Interviewer: Which surface of the target does the binder cover?

Designer: A short helix and the loops and strands beside it, on a single-stranded DNA-binding protein from an Actinomycetota bacterium. The structures and all effects on binding come from computation, not experiment.

Interviewer: The target sequence is: MANKGNQYKNRVELAGRVSGEPSEKTLPSGDVVAEFRLVIDRDDREGVDTLDVAVWKAQLRKRALSLEAEEWIGIKGVLRRRFWKGSTGIASRWQVEAREIERI

The starting binder, a nanobody, is: QVQLQESGGGLVQAGGSLRLSCAVSGIKVSNNPMYWYRQAPGKQRELVAIIRPSGSTHYADSAKGRFTISRDNTKNTVYLQMDNLKPEDTAVYYCNADVSLRDYWGQGTQVTVSS

The predicted pose of the binder on its target:
């Protein structure tokens, strides 16, 4: 019987355009995050996907904050779902946590 | 052979103003994002401001409303106008560029704000 060990995998690879202006905020924990949106054209229909990107690592946040709207970039990262207490209960959103950002 | 040279630091009274300059060679300030950072004694280096190739800007919360980053593309020089200075603004101020995968830093210029 072949040994089949399950391995977790969470990898995202994207190429698209920056939407809006990148921002940075300090969370109550003291952690600093930069955030922006990435726009990717759909290949199966008209329209675009707009994906939220979060950047935690300091050197990568520096690059993220320098990005401009409509700039083409490549991103490698992981998909994360954040939870927090909202005004009407538990809220969440999906974000791509960037591990690499390259201008293309 | 990218070089960054800050100048314009000094001693200033609280409430005063100072303009820092960063003379740049080896790259064009119009084509690359340019940054100002600062480091107070015993603290980590922190972002102050960014000017992007488009001319759009970003400011740290501590700098908003008091500091203005700008550039002169013909002189290839980046500026930081600092108004309403406070003692907590005392730090070494650094000019910085992120060119592809390489970081370039100037030597820094001391700003000291007396109460």
């Amino acid at each position: 019987m072949a040994n089949k060990g399950n391995q977790y995998k969470n990898r995202v690879e994207l190429a698209g355009r920056v939407s809006g202006e990148p921002s940075e905020k300090t969370l109550p924990s003291g952690d600093v995050v930069a955030e922006f949106r990435l726009v990717i054209d759909r290949d199966d229909r008209e329209g675009v996907d707009t994906l939220d990107v979060a950047v935690w690592k300091a050197q990568l946040r520096k690059r993220a904050l320098s990005l401009e709207a409509e700039e083409w970039i490549g991103i490698k990262g992981v998909l994360r779902r954040r939870f927090w207490k909202g005004s009407t209960g538990i809220a969440s959103r999906w974000q791509v946590e960037a591990r690499e950002i390259e201008r293309i | 052979q990218v070089q960054l040279q800050e100048s314009g630091g000094g001693l200033v009274q609280a409430g005063g103003s100072l303009r820092l300059s960063c003379a740049v060679s080896g790259i064009k300030v119009s084509n690359n994002p340019m940054y100002w950072y600062r480091q107070a004694p015993g603290k980590q280096r922190e972002l102050v401001a960014i000017i992007r190739p488009s001319g759009s800007t970003h400011y740290a919360d501590s700098a908003k409303g008091r500091f203005t980053i700008s550039r002169d593309n013909t002189k290839n020089t980046v500026y930081l106008q600092m108004d309403n200075l406070k003692p907590e603004d005392t730090a070494v101020y650094y000019c910085n560029a992120d060119v592809s995968l390489r970081d370039y830093w100037g030597q820094g210029t001391q700003v000291t704000v007396s109460s």

Numbering runs sequentially along each chain, with no antibody scheme. Each step is compared with the baseline, the best design so far. Take Y35H, in the binder's CDR1. The tyrosine rests against target K62 and hydrogen-bonds to its backbone. Does the binder then hold on more or less avidly?

Designer: Less avidly, the prediction says, so Y35 stays. Histidine hydrogen-bonds to target S66, which binder I50 now also touches, but it gives up K62. The smaller ring probably cannot cover the lysine as tyrosine does.

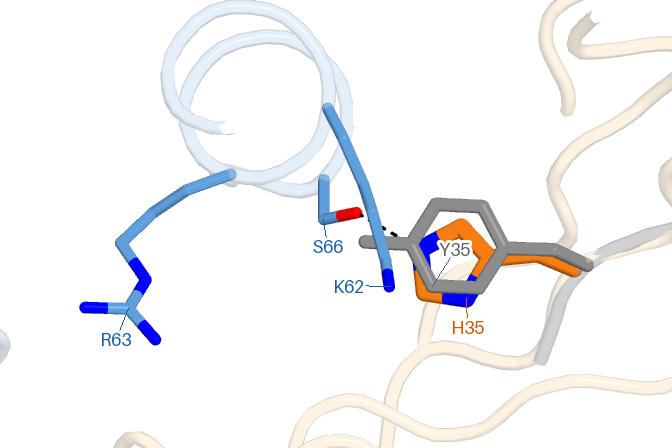
Y35H near target K62, R63 and S66, with the old side chain gray, the new one orange and target residues blue. The close-ups each come from a single predicted structure, whose polar contacts are dashed; a bond that most other predictions lack is treated as absent in the text.

Interviewer: Binder D103, in CDR3, hydrogen-bonds to target Q59 and forms a salt bridge with target K62. What consequence does D103N have?

Designer: Essentially none for predicted binding, and the baseline stands. Asparagine keeps only a hydrogen bond to the lysine, so a neutral polar group appears sufficient here.

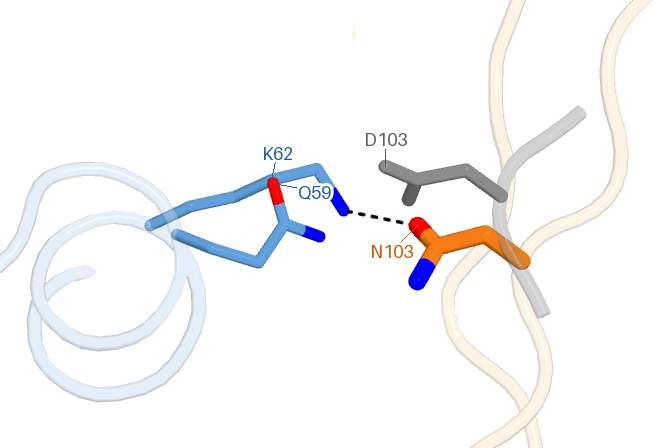
D103N with target Q59 and K62.

Interviewer: Binder S56, in CDR2, just grazes target E68. Can I choose S56E without losing binding?

Designer: No, binding is expected to drop, so we keep serine. The new glutamate sits near E68, where like charges probably repel, and binder H58 loses contact with target L65.

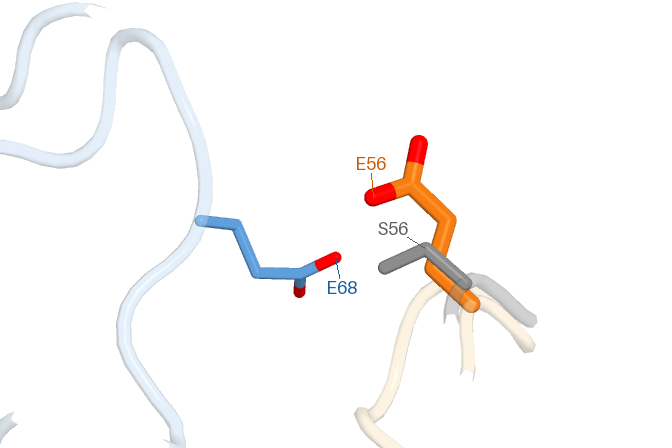
S56E beside target E68.

Interviewer: Back to binder Y35 and its hold on target K62. I'm curious whether Y35A leaves the target more firmly bound.

Designer: No, less firmly in the model, and it is dropped. Alanine makes no lasting contact. Binder P53, S56 and L101 pick up contacts, but binder R52 stops packing against target E21 and binder D98 loses its salt bridge to target R63. Removing the ring seems to let the interface shift.

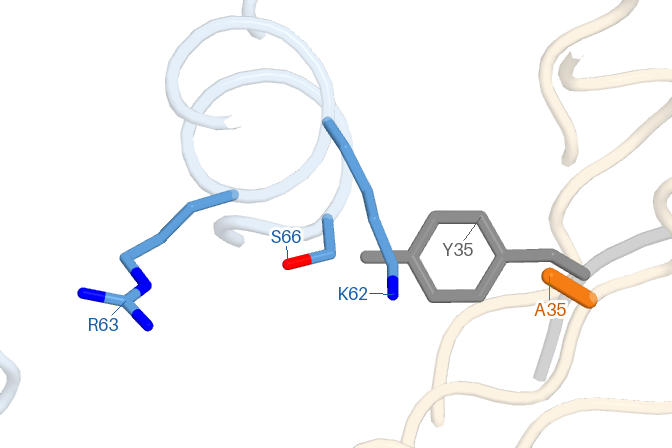
Y35A with target K62, R63 and S66.

Interviewer: Binder R52, in CDR2, lies against target E21, S66 and E68, forms a salt bridge with E21 and hydrogen-bonds to the backbone of target L65. What happens with R52N?

Designer: Predicted binding gets much weaker, so R52 stays. No reliable complex emerges. Asparagine presumably lacks the reach and charge to link the acidic loop residues with the end of the helix.

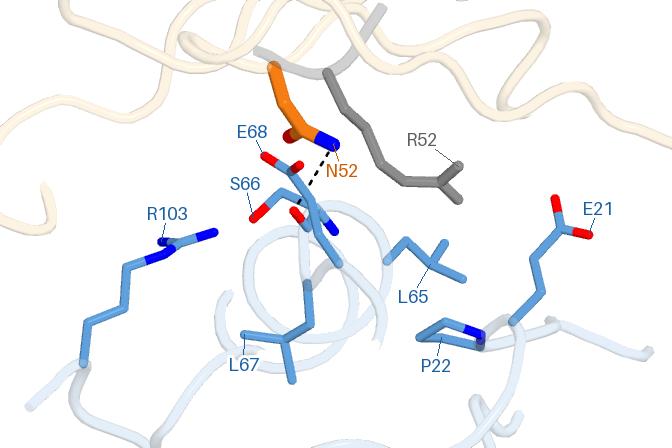
R52N amid target E21, P22, L65, S66, L67, E68 and R103.

Interviewer: Suppose R52Q replaces that arginine, together with S100M at a binder CDR3 position with no stable contact. More avid or less?

Designer: Far less avid, by the prediction, and neither is kept. The binder's placement becomes uncertain. The effects can't be separated, though losing arginine's charge would fit the previous step.

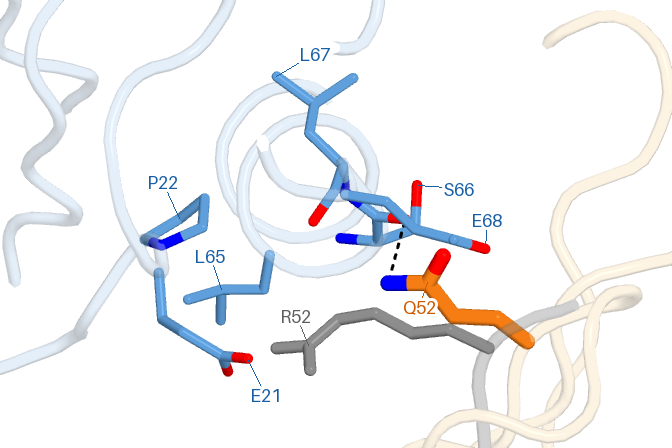
R52Q amid target E21, P22, L65, S66, L67 and E68.

Interviewer: What does S56R do, where the binder's serine brushes target E68?

Designer: Computed binding becomes much weaker, and serine remains. There is no dependable pose to inspect. An opposite charge looks attractive on paper, but with glutamate also unfavorable, size may matter more than charge.

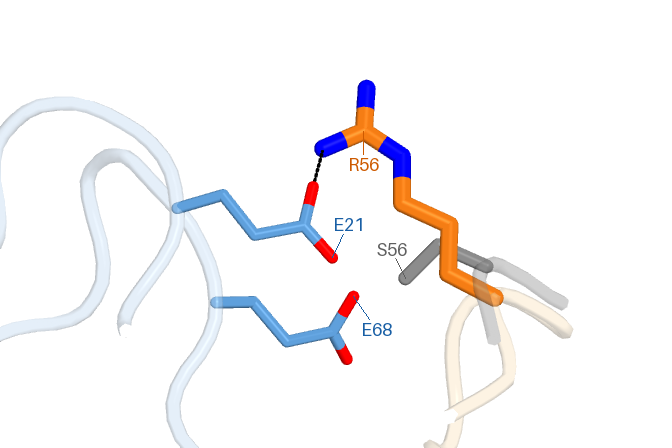
S56R near target E21 and E68.

Interviewer: Binder D98, in CDR3, forms a salt bridge with target R63. Is D98I a safe replacement?

Designer: No, the model expects binding to fall, so it is set aside. Isoleucine leans on target K62 instead. Binder I50, R52 and H58 gain contacts with target S66, P22 and S23 respectively, while R52 stops packing on target E21. These changes apparently don't repay the lost charge pair.

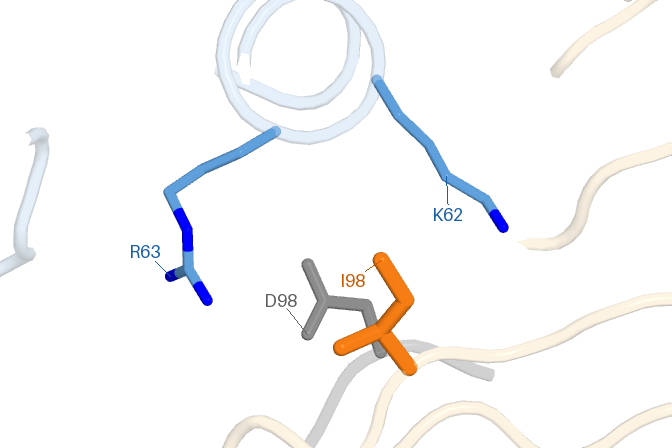
D98I with target K62 and R63.

Interviewer: Binder I50, in CDR2, sits against target L65. Would I50Q bind more firmly than the baseline?

Designer: No, it is predicted to bind far less firmly, and I50 stays. The model finds no convincing arrangement. A polar amide is probably a poor partner for leucine's greasy side chain.

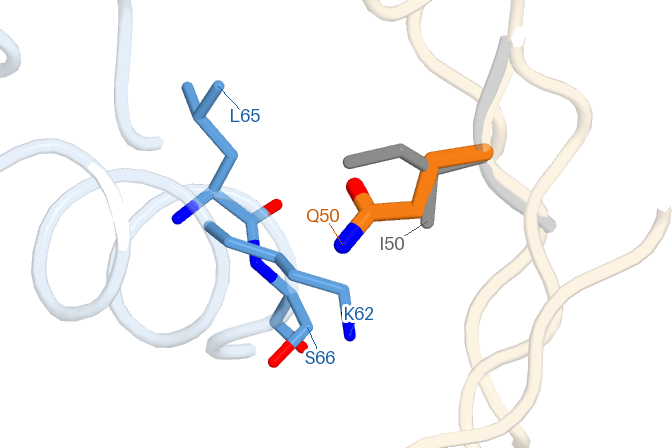
I50Q, laid onto the earlier design's pose, with target K62, L65 and S66.

Interviewer: Binder H58, in CDR2, also touches target L65. What happens if we go with H58W?

Designer: Predicted binding improves, and this becomes the baseline. Tryptophan keeps L65 and extends to target E24, while binder I50 adds target S66. The larger ring likely buries more of the patch around the leucine.

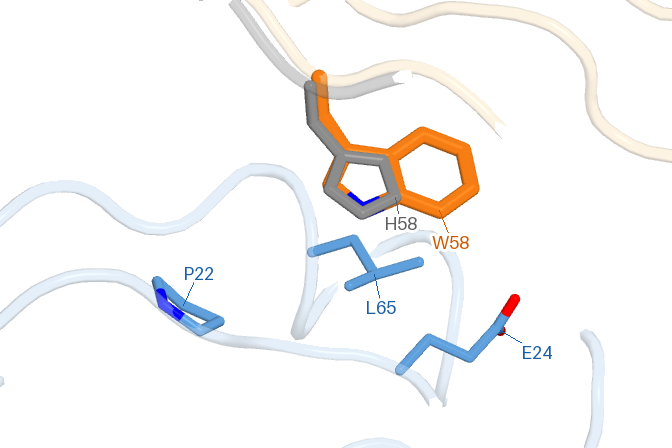
H58W with target P22, E24 and L65.

Interviewer: Binder S56 still skims target E68. After S56T, is binding more or less avid?

Designer: Apparently neither; the prediction hardly moves, so serine is retained. Threonine makes the same glancing contact, suggesting that another small, neutral hydroxyl side chain fits.

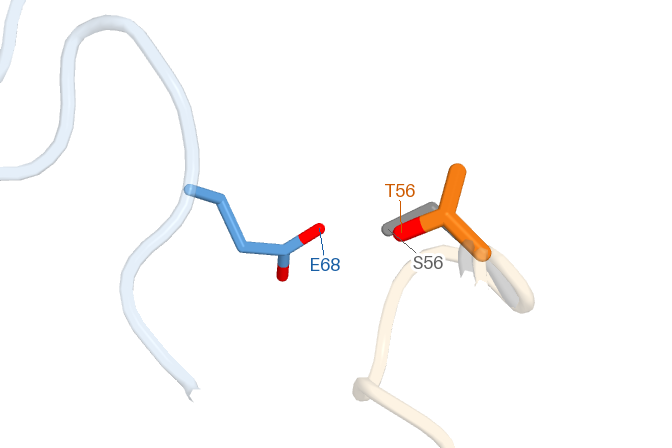
S56T beside target E68.

Interviewer: Binder L101, in CDR3, only just reaches target R63. What follows from L101I?

Designer: No real change in computed binding, and leucine stays. Isoleucine has no persistent contact, but there was probably little to lose.

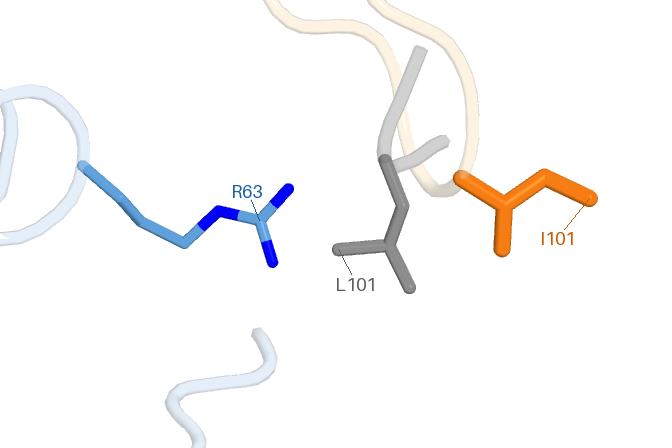
L101I near target R63.

Interviewer: Binder S54, in CDR2, hydrogen-bonds to target E68 through both backbone and side chain. Can I make S54Y without sacrificing binding?

Designer: No, a large drop is predicted, so S54 stays. Tyrosine keeps the backbone bond and lies against E68, which binder S56 now hydrogen-bonds to, but its own side-chain bond is gone. Binder W58 also loses target E24, and binder Y35 loses a hydrogen bond it makes to target S66 in this baseline. The bulky ring may push the binder out of position.

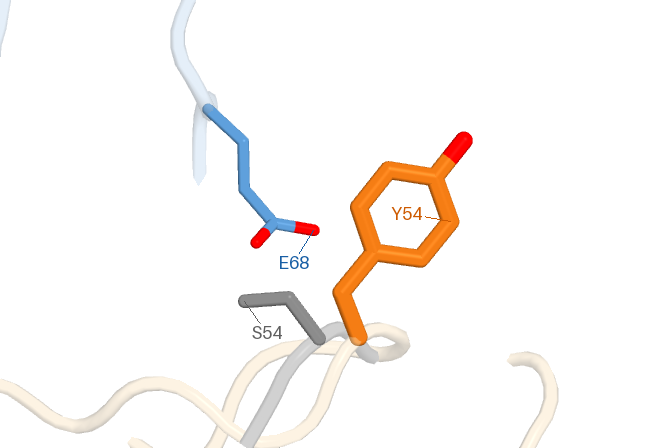
S54Y beside target E68.

Interviewer: Binder Y35 now engages target K62 and S66, and binder I50 touches target L65 and S66. Do Y35Q and I50T together give a firmer hold?

Designer: No, a far looser one is expected, and both are discarded. No trustworthy pose results. Each trades nonpolar surface against the helix for a smaller polar group, though neither can be blamed individually.

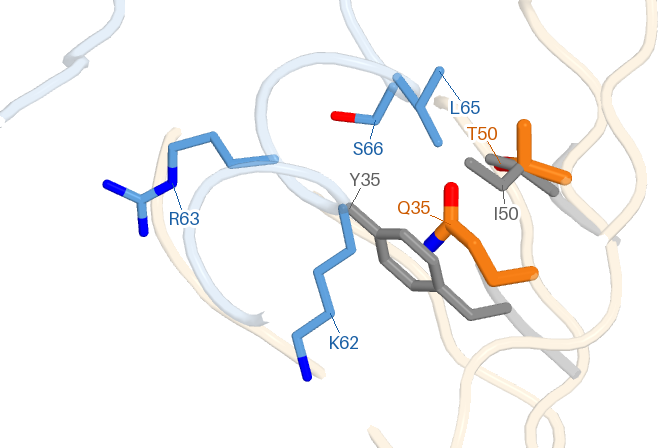
Y35Q and I50T with target K62, R63, L65 and S66.

Interviewer: In this baseline, binder R52 has its earlier contacts and also hydrogen-bonds to the backbone of target L67. What happens with R52G?

Designer: Modelled binding gets much weaker, and arginine remains. The complex can't be placed with confidence. Glycine removes the whole side chain, and presumably its network of bonds too.

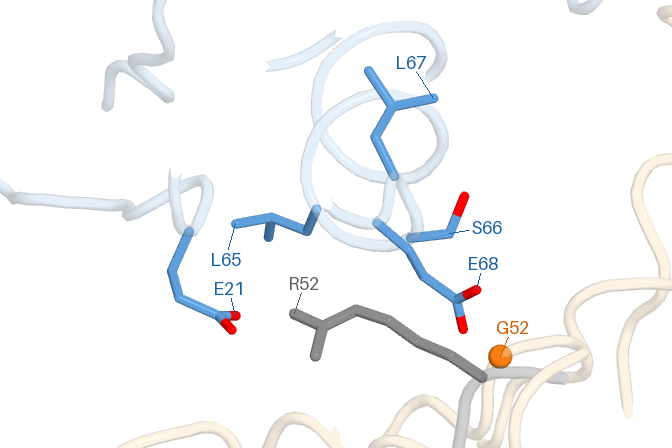
R52G amid target E21, L65, S66, L67 and E68.

Interviewer: Consider R52Y at that same arginine, plus L101H where the binder's leucine grazes target R63. More avid or less?

Designer: Much less avid, the model suggests, so the baseline holds. Again there is no credible pose. L101H may contribute, but every variant lacking R52 fares this way, which suggests that bulk can't replace its charge and hydrogen-bond donors.

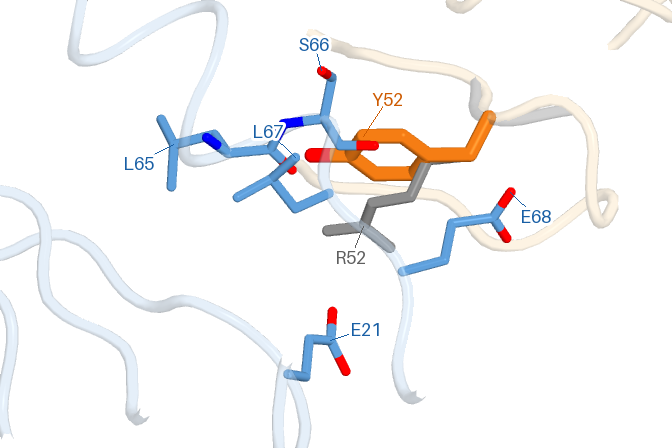
R52Y, laid onto the earlier design's pose, with target E21, L65, S66, L67 and E68.

Interviewer: What consequence does S56P have, given the binder serine's faint contact with target E68?

Designer: Predicted binding becomes much weaker, and it isn't kept. Proline still grazes E68, but binder W58 loses target E24. The contacts explain little of so large a drop; proline's rigid backbone may distort CDR2.

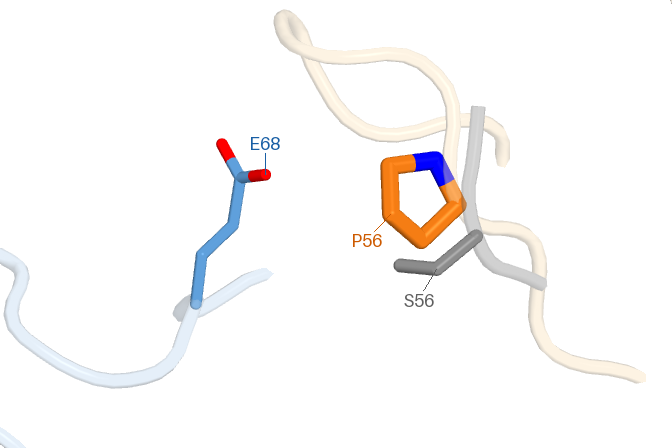
S56P beside target E68.

Interviewer: Binder D98 still pairs with target R63. Can I use D98E without giving up binding?

Designer: Yes, the model says binding should improve, and E98 joins the baseline. The salt bridge persists, so the contacts alone don't explain the gain. The extra methylene may let the charges meet with less strain.

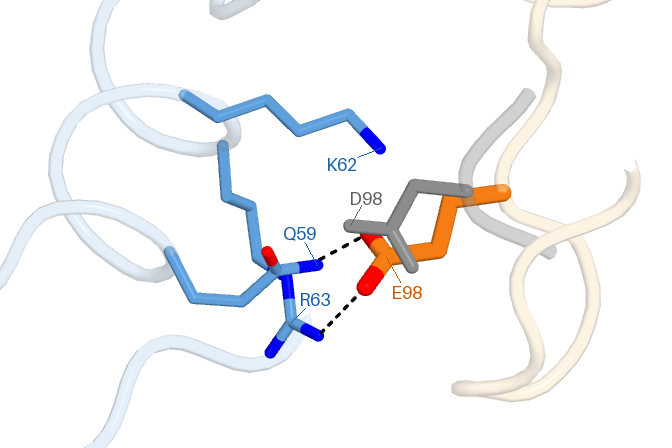
D98E with target Q59, K62 and R63.

Interviewer: Binder K28, in CDR1, has no regular contact, and binder L101 barely meets target R63. Do K28I and L101Y together bind the target more firmly?

Designer: Yes, more firmly by the prediction, and both are carried forward. I28 stays clear of the target. Y101 lies against target R63 and E102 and hydrogen-bonds to the backbone of target R103, extending the interface onto a strand. That makes tyrosine the likelier contributor, but no variant isolates it.

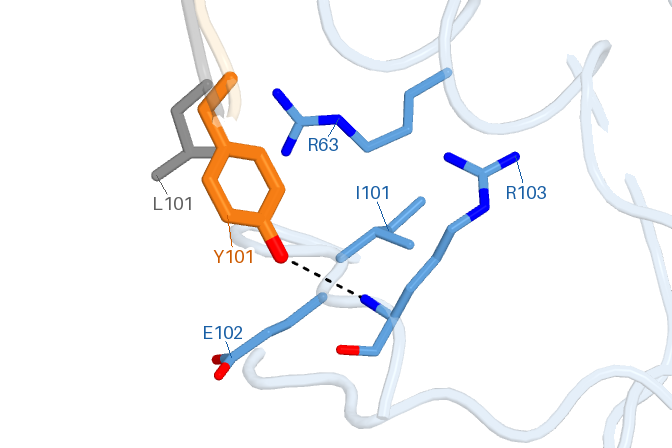
L101Y with target R63, I101, E102 and R103.

Interviewer: Which design is best overall?

Designer: The one carrying K28I, H58W, D98E and L101Y. It is predicted to bind far better than the start, and its modelled interface is confident. Its sequence is: QVQLQESGGGLVQAGGSLRLSCAVSGIIVSNNPMYWYRQAPGKQRELVAIIRPSGSTWYADSAKGRFTISRDNTKNTVYLQMDNLKPEDTAVYYCNAEVSYRDYWGQGTQVTVSS

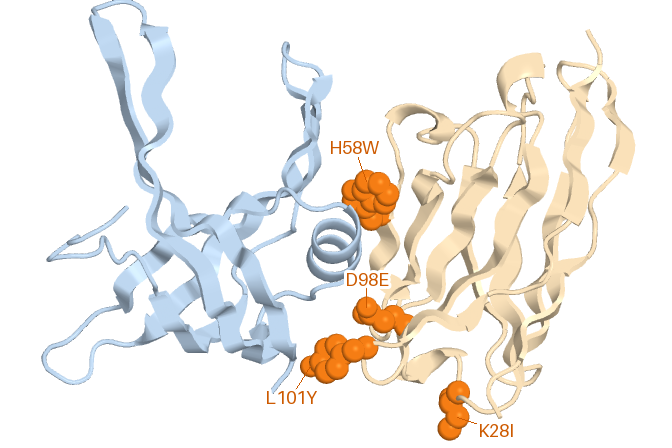
The final complex, with the target pale blue, the binder pale orange and side chains that differ from the start as orange spheres.

Interviewer: So what does this target want from a binder?

Designer: The predictions favor nonpolar and aromatic cover over the helix: binder Y35 on target K62 and S66, binder I50 on target L65, and binder W58 spanning target L65 and E24. Beside that, they favor arginine at binder 52, pairing with target E21 and bonding to the backbone at the helix's end, and a small serine at binder 54 for target E68.

In CDR3, they favor an acid at binder 98 for target R63, glutamate over aspartate. Binder 103 takes either aspartate or asparagine against target K62, and tyrosine at binder 101 looks useful, though it is seen only alongside K28I.

They argue against replacing binder R52, shrinking Y35, making position 50 polar, removing the charge at 98 or putting a bulky ring at 54. Binder 56 hardly touches the target, yet is best kept to serine or threonine, avoiding long charged side chains and proline.